# Fitting a minibinder to a Eubacteriales zinc-ribbon protein

## The starting design

The target is a zinc-ribbon domain-containing protein from Eubacteriales, and the binder has 90 residues.

Target sequence: MFYLFCSYCGEKLPDTALFCHKCGAKIGSAPTVANKVKLILDRASQVYLVNPPIKAVVNGTIYVSIENGHTETVELDPGPCVVELSGSFRKAKLEFDLQKDTVVEIGFNRITGKLTASIK

Starting binder: SEEDYEYEVLIEDQNGNRTKIPVPKGSKFEELKKMLIEIAEELKKNGVKVSELDGKAESDDPDLIIGYMISFVKNGKTYTIAIMMKKEKQ

Modelled complex:
């Protein structure tokens, strides 16, 4: 006689079970990996009278608008991460492996005017 | 000198939508900069805050350099007007 264990709640089940009788989960399905990490987009405060927002596109799918001196947080699965930034006719791209909560510093270089992004 | 470039004047809203501002063919940088300065002064005269970037900066288009730029807020929306300098001129 063989047994299965529910992948969601751990209940012991007959190996012929289609659903867990304790939690109702379908046998053979797996819980989604729940380990998210935070991508923290930290825009440096600039002293100009008008500071247009910087738009960020994360992994081609997540859209964030970052105001001057503000921080925006995105929760993602660990893995390859692409941050594409644009604003005021400038752009930047940062590619890295996101495995832990990570702060990206964003701003405009005061001398060159370049839109910059770097891991803190 | 900036006289060795072709120029475009673009306005961008805060969502990145761009429109060309018509300028006379053969316009020189100094004439275009004067135009933007006059726009900035009219905005300030009407109580609108304006930021200016005076100096060359890299743009999101590798063929274009920002030569002069103003940013302002009107009716709660942010706008940027830039003189773009096209690098292909020899």
């Amino acid at each position: 006689m063989f047994y299965l264990f529910c992948s969601y709640c751990g209940e012991k089940l007959p190996d012929t079970a289609l659903f867990c009788h304790k939690c109702g989960a379908k046998i053979g399905s797996a819980p989604t990996v729940a380990n998210k990490v935070k991508l923290i987009l930290d825009r440096a405060s600039q002293v100009y009278l008008v500071n247009p927002p910087i738009k960020a596109v994360v992994n081609g799918t997540i859209y964030v608008s970052i105001e001057n001196g503000h921080t925006e947080t995105v929760e993602l699965d660990p893995g390859p991460c692409v941050v594409e930034l644009s604003g005021s006719f400038r752009k930047a791209k940062l590619e890295f492996d996101l495995q832990k909560d990570t702060v990206v510093e964003i701003g405009f270089n005061r001398i060159t005017g370049k839109l910059t992004a770097s891991i803190k | 000198s900036e006289e060795d470039y072709e120029y475009e004047v673009l306005i961008e809203d805060q969502n990145g939508n761009r429109t060309k501002i018509p300028v006379p063919k053969g316009s020189k940088f100094e004439e275009l900069k004067k135009m933007l300065i006059e726009i900035a002064e009219e905005l300030k005269k009407n109580g609108v805050k304006v930021s200016e970037l005076d100096g060359k900066a890299e743009s999101d288009d590798p063929d274009l350099i920002i030569g002069y730029m103003i940013s302002f807020v009107k009716n709660g929306k942010t706008y940027t007007i830039a003189i773009m300098m096209k690098k292909e001129k020899q």

The binder presents a sheet to the target's loops. Binder Leu10, Glu12, Arg18, Ile66, Thr80, Ala82 and Met84 gather around target Phe89, while Asp60 pairs its backbone with that residue. Nearby, binder Ser51, Ser71 and Thr78 meet the target's Leu49–Pro53 loop.

All structures and changes in binding here are computed, not measured. Each variant is made from the running best and compared with it, beginning with this design.

## The binder's strands

Problem: Is p.Met69Lys harmful or helpful to the complex?

Solution: Very harmful, by prediction. Binder Met69, on strand 4, packs against target Ser88; with lysine, no reliable pose emerges. A positive charge so near target Arg90 may be repelled.

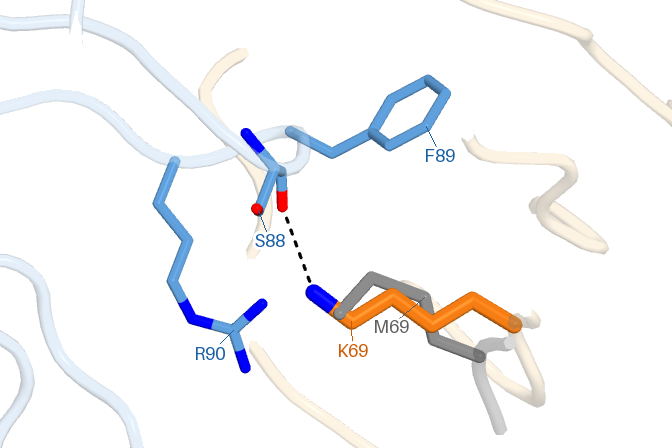
The p.Met69Lys site beside target Ser88, Phe89 and Arg90, with the old side chain gray, the new one orange and target residues blue. These views use one predicted model apiece and draw its polar contacts as dashes; some don't hold up in repeat predictions, and the text doesn't count them.

Problem: How do p.Arg18Ile and p.Ser51Glu together change affinity?

Solution: They probably lower it. Binder Arg18 lies against target Phe89, and Ser51 hydrogen-bonds to the backbone of target Leu49 and Val50. The variant's placement is uncertain. Glutamate may be too long to replace that hydroxyl, but either substitution could be responsible.

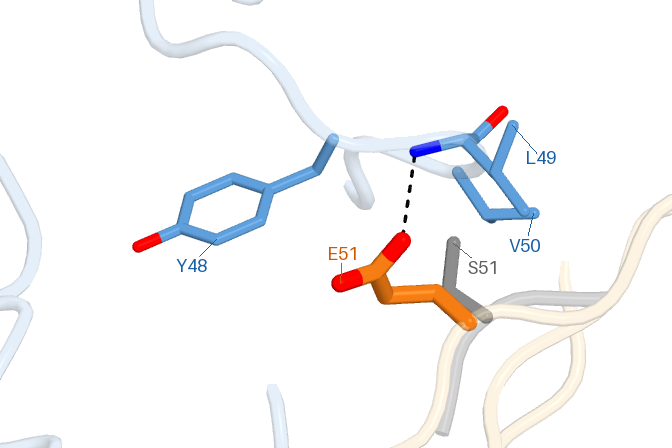
The p.Ser51Glu site with target Tyr48, Leu49 and Val50.

## The loop and sheet around target Phe89

Problem: Does the p.Asp60Tyr variant lose or gain affinity?

Solution: It gains predicted affinity and becomes the running best. Tyrosine keeps the binder loop's backbone pairing with target Phe89 and its packing along Phe89, Arg90 and Lys91. A backbone hydrogen bond to Lys91 goes, while binder Glu12 gains one to Phe89's backbone. The ring may offer those long target side chains a broader resting surface.

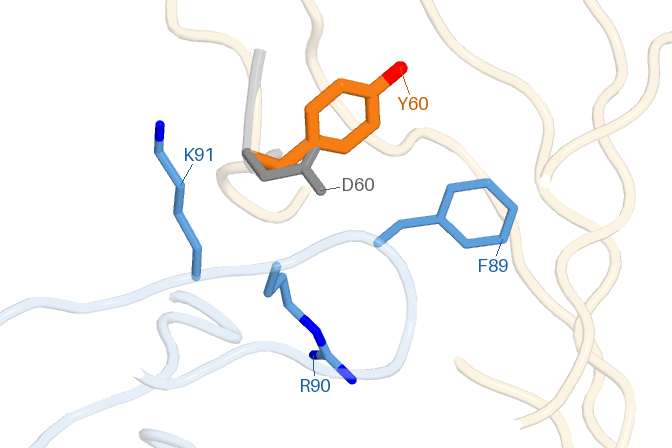
The p.Asp60Tyr site with target Phe89, Arg90 and Lys91.

Problem: Can you say how p.Ser59Glu alters the interaction?

Solution: The modelled interaction is greatly diminished. Binder Ser59 only grazes target Phe89 and Arg90, yet glutamate leaves no dependable pose. Perhaps this loop position needs a small residue.

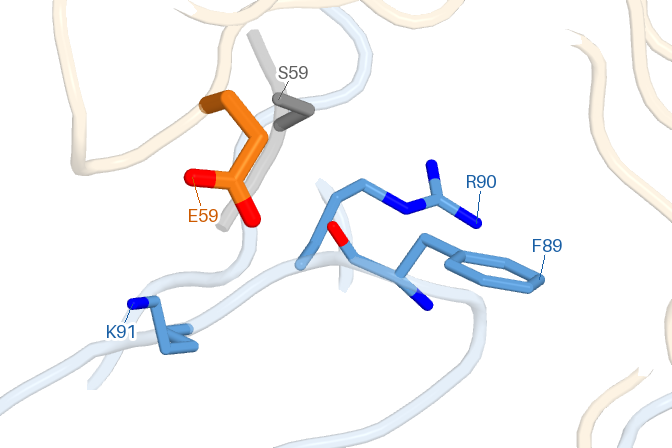
The p.Ser59Glu site with target Phe89, Arg90 and Lys91.

Problem: Does p.Lys56His harm or help?

Solution: Neither; the prediction is roughly neutral. Both side chains merely brush target Thr112 from the binder's loop, suggesting a peripheral position. Binder Thr78 picks up contact with target Pro53, but the running best stays.

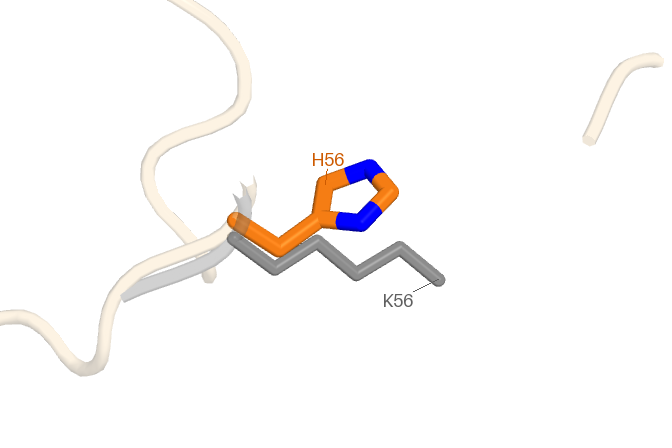
The p.Lys56His site, with no target residue close enough to draw.

Problem: What does p.Met84Trp do to affinity?

Solution: It probably lowers it sharply. Binder Met84, on strand 5, packs against target Phe89, and tryptophan yields no convincing complex. Its rigid rings may crowd a space that flexible methionine fits.

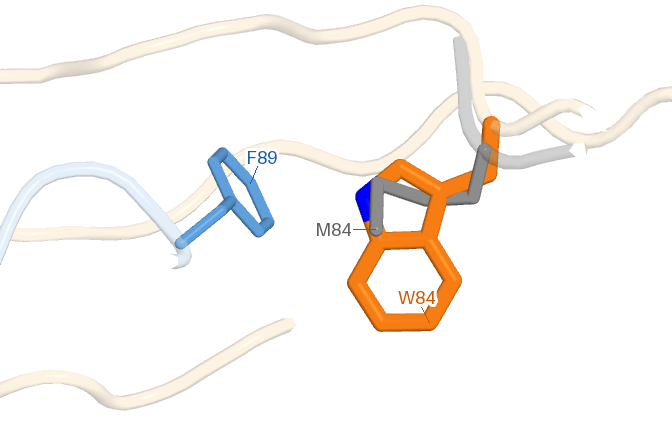
The p.Met84Trp site with target Phe89.

Problem: Does p.Tyr60Arg bring a loss or a gain in affinity?

Solution: A large predicted loss. Binder Tyr60 lies along target Phe89, Arg90 and Lys91; with arginine, the pose becomes unreliable. Repulsion from the target's arginine and lysine is a plausible cause.

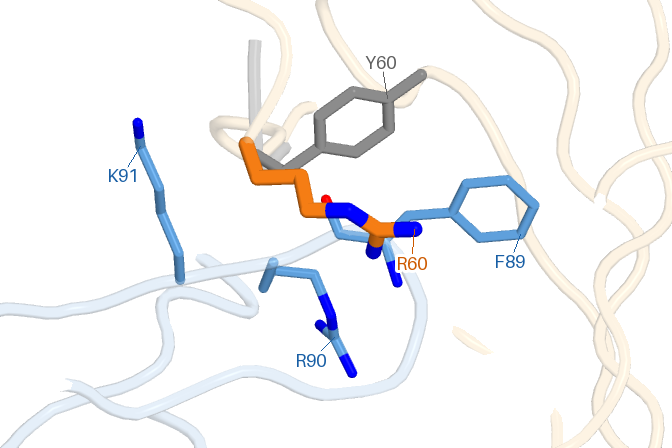
The p.Tyr60Arg site with target Phe89, Arg90 and Lys91.

## The sheet facing target Phe89 and Pro52

Problem: How is the interaction altered by p.Glu12Met?

Solution: It is predicted to be much diminished. Binder Glu12, on strand 1, touches target Phe89 and hydrogen-bonds to the backbone of Ser88 and Phe89. The methionine variant cannot be placed with confidence, perhaps because it lacks the carboxylate for those bonds.

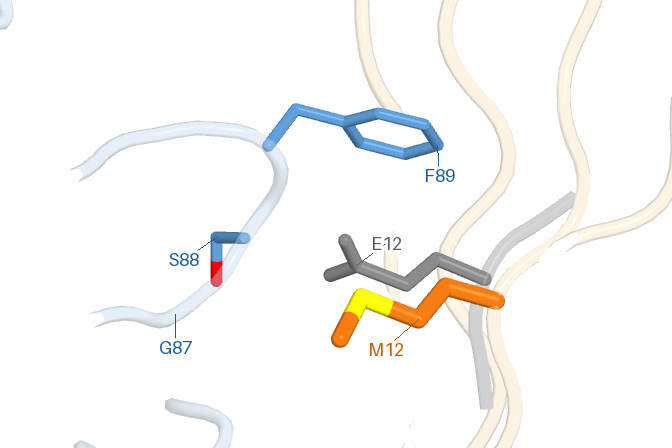
The p.Glu12Met variant laid onto the earlier design's pose, with target Gly87, Ser88 and Phe89.

Problem: Is p.Thr80Phe harmful or helpful?

Solution: Very harmful, as modelled. Binder Thr80 meets target Phe89 from strand 5, and phenylalanine gives no trustworthy pose. The new ring may take up the room that the target's ring needs.

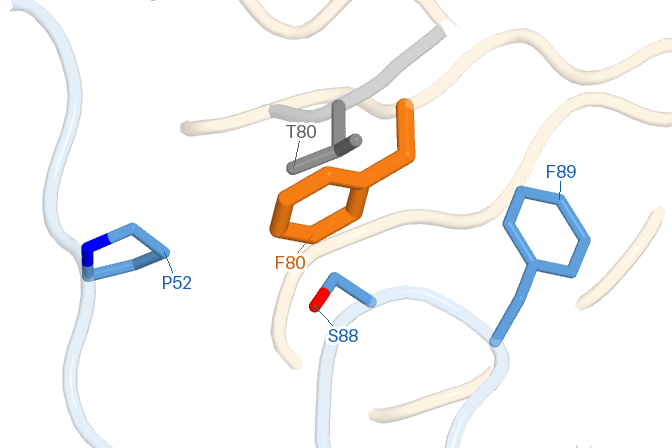
The p.Thr80Phe site with target Pro52, Ser88 and Phe89.

Problem: How does combining p.Leu10Asn and p.Glu58Tyr change affinity?

Solution: It probably lowers it. Binder residue 10 still touches target Phe89, but is now polar. Binder residue 58 goes from glancing contacts to pairing backbones with target Thr112 and packing on Thr112 and Lys114, and binder Glu12 gains packing on target Ser88. Losing hydrophobic leucine or the negative charge near Lys114 might outweigh these additions; the pair cannot tell us which.

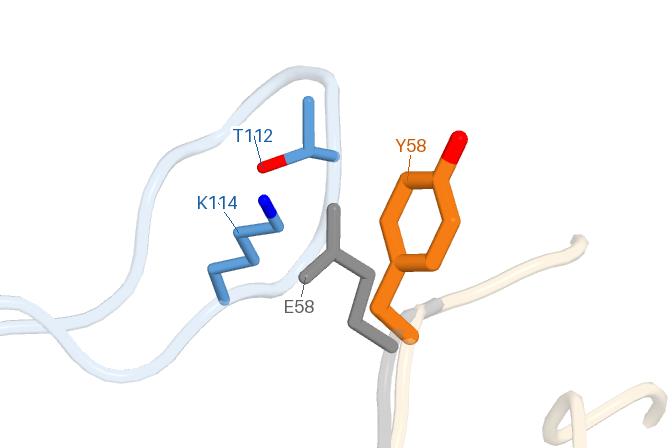
The p.Glu58Tyr site with target Thr112 and Lys114.

Problem: Does the p.Arg18Trp variant lose or gain affinity?

Solution: It loses predicted affinity. Tryptophan on strand 2 touches target Phe89 as arginine does, but binder Ile66 and Met84 lose their contact with that ring. The added bulk seems to disturb how Phe89 is seated.

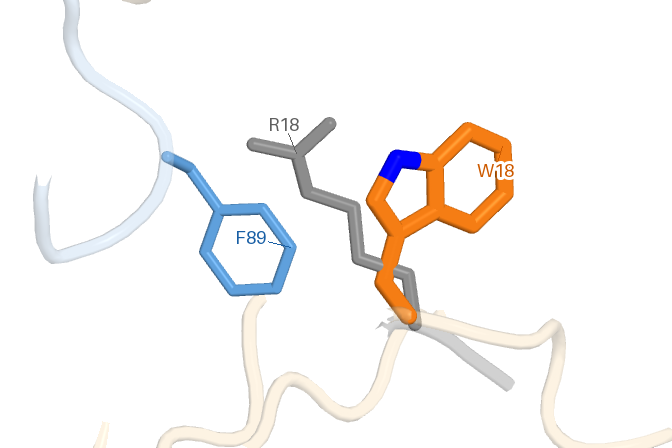
The p.Arg18Trp site with target Phe89.

Problem: In what way does p.Thr78Phe alter the interaction?

Solution: The modelled interaction is enhanced, giving a new running best. Binder Thr78, on strand 5, packs only against target Pro52, whereas phenylalanine spans Val50, Asn51, Pro52 and Pro53. Binder Glu12 also gains packing on target Ser88. Aromatic rings stack well on prolines, which likely suits this loop.

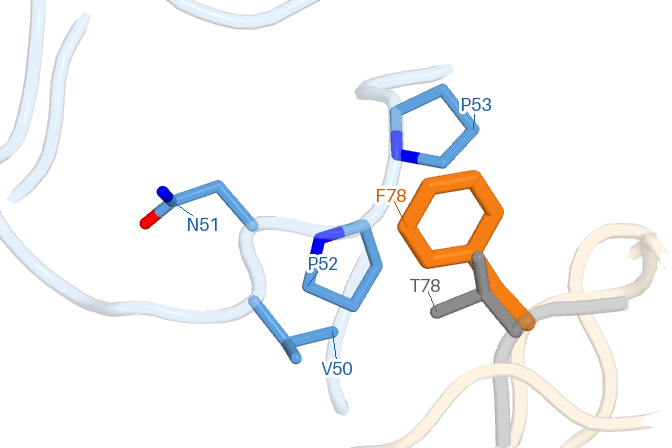
The p.Thr78Phe site with target Val50, Asn51, Pro52 and Pro53.

## Around target Arg90 and Tyr48

Problem: Does p.Ser59Tyr harm or help the complex?

Solution: It is predicted to do great harm. Binder Ser59's slight contact with target Phe89 and Arg90 gives way to an uncertain pose. Glutamate and tyrosine differ chemically but both exceed serine in size, so room or loop shape may be the limit.

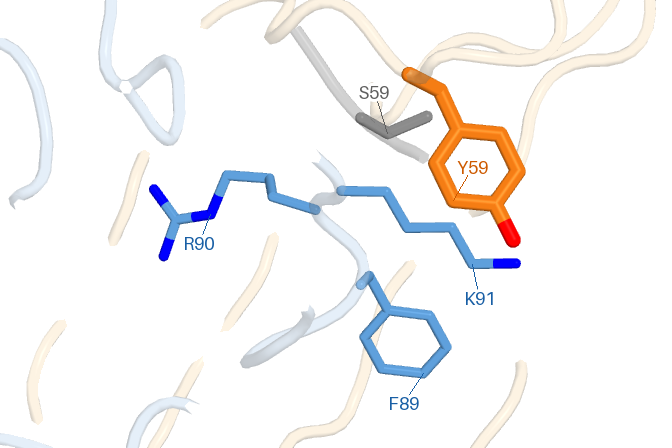
The p.Ser59Tyr site with target Phe89, Arg90 and Lys91.

Problem: What do p.Leu53Ile and p.Met69Glu together do to affinity?

Solution: They probably raise it, and both join the running best. Binder residue 53, on strand 3, goes from skimming target Tyr48 to packing against it. Binder Glu69 trades methionine's contact with target Ser88 for a salt bridge to Arg90, and binder Ala57 now meets target Gly113. The bridge fits the poor result for lysine at 69, though neither substitution can be credited alone.

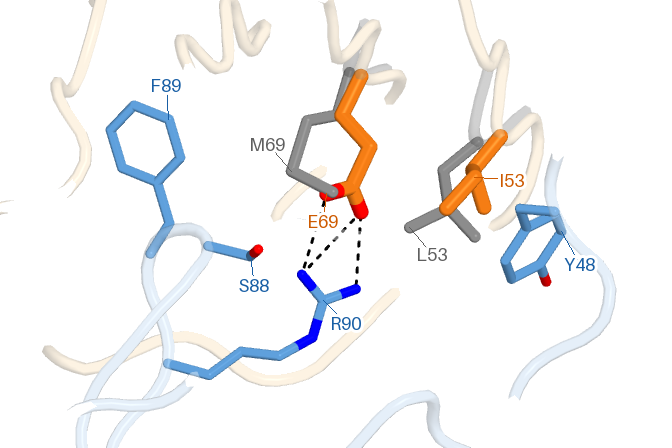
The p.Leu53Ile and p.Met69Glu sites with target Tyr48, Ser88, Phe89 and Arg90.

Problem: Does the reversion p.Tyr60Asp lose or gain affinity?

Solution: It loses predicted affinity. Aspartate keeps the backbone pairing with target Phe89 and touches the same target residues, while binder Glu12 loses its packing on target Ser88. Tyrosine is again preferred, perhaps for its larger surface, although the contacts say little about why.

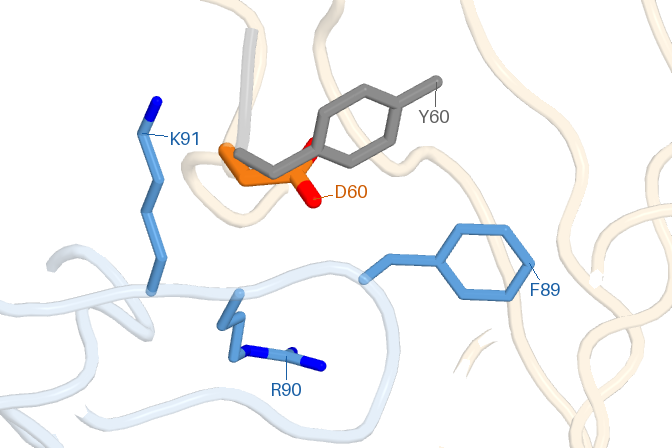
The p.Tyr60Asp site with target Phe89, Arg90 and Lys91.

Problem: Can you say how p.Ile81Leu alters the interaction?

Solution: It leaves the predicted interaction essentially unaltered, and is not kept. Binder Ile81, on strand 5, scarcely reaches target Phe89, and leucine makes no consistent target contact. This conservative exchange probably lies outside the working interface.

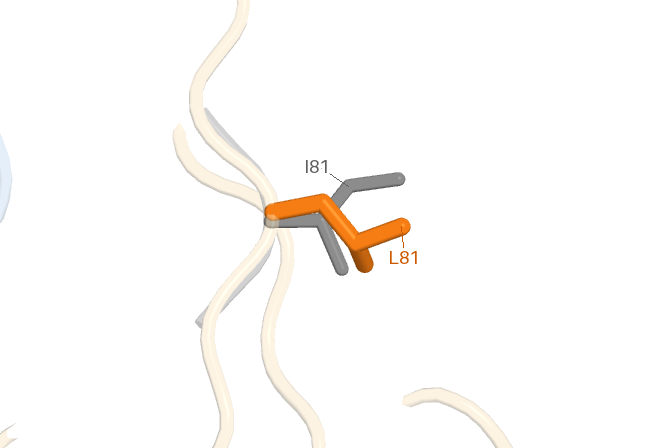
The p.Ile81Leu site, with no target residue close enough to draw.

## The whole interface

The best design overall carries p.Leu53Ile, p.Asp60Tyr, p.Met69Glu and p.Thr78Phe. Its modelled interface is confident, and it is predicted to bind far better than the start.

Final binder: SEEDYEYEVLIEDQNGNRTKIPVPKGSKFEELKKMLIEIAEELKKNGVKVSEIDGKAESYDPDLIIGYEISFVKNGKFYTIAIMMKKEKQ

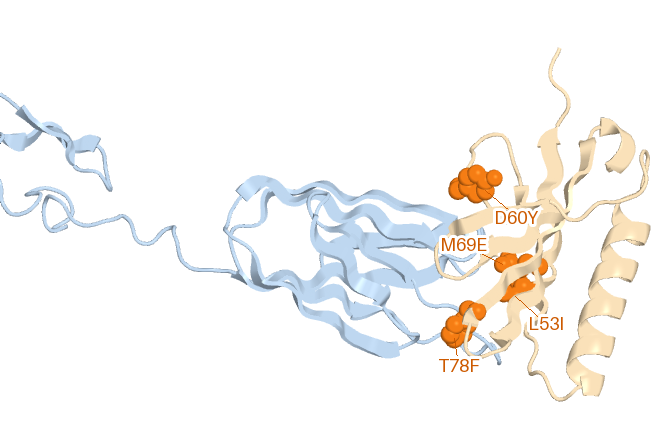
The final complex, with the target pale blue, the binder pale orange and side chains that differ from the start as orange spheres.

What does this target want? The predictions favor a close fit around target Phe89, lined by binder Leu10, Arg18, Ile66, Thr80, Ala82 and Met84, with a carboxylate at binder position 12 holding the target's backbone. They favor tyrosine at binder position 60, along target Arg90 and Lys91, and phenylalanine at 78, over the target's prolines. Binder Glu69 facing target Arg90 and binder Ile53 against target Tyr48 are favored as a pair. The best design also keeps binder Ser51 and Glu58 bonded to the target's backbone.

On the binder, the predictions argue against positive charges at 60 and 69, enlarging Ser59, and bulky aromatics at 18, 80 and 84, where target Phe89 appears to need its room.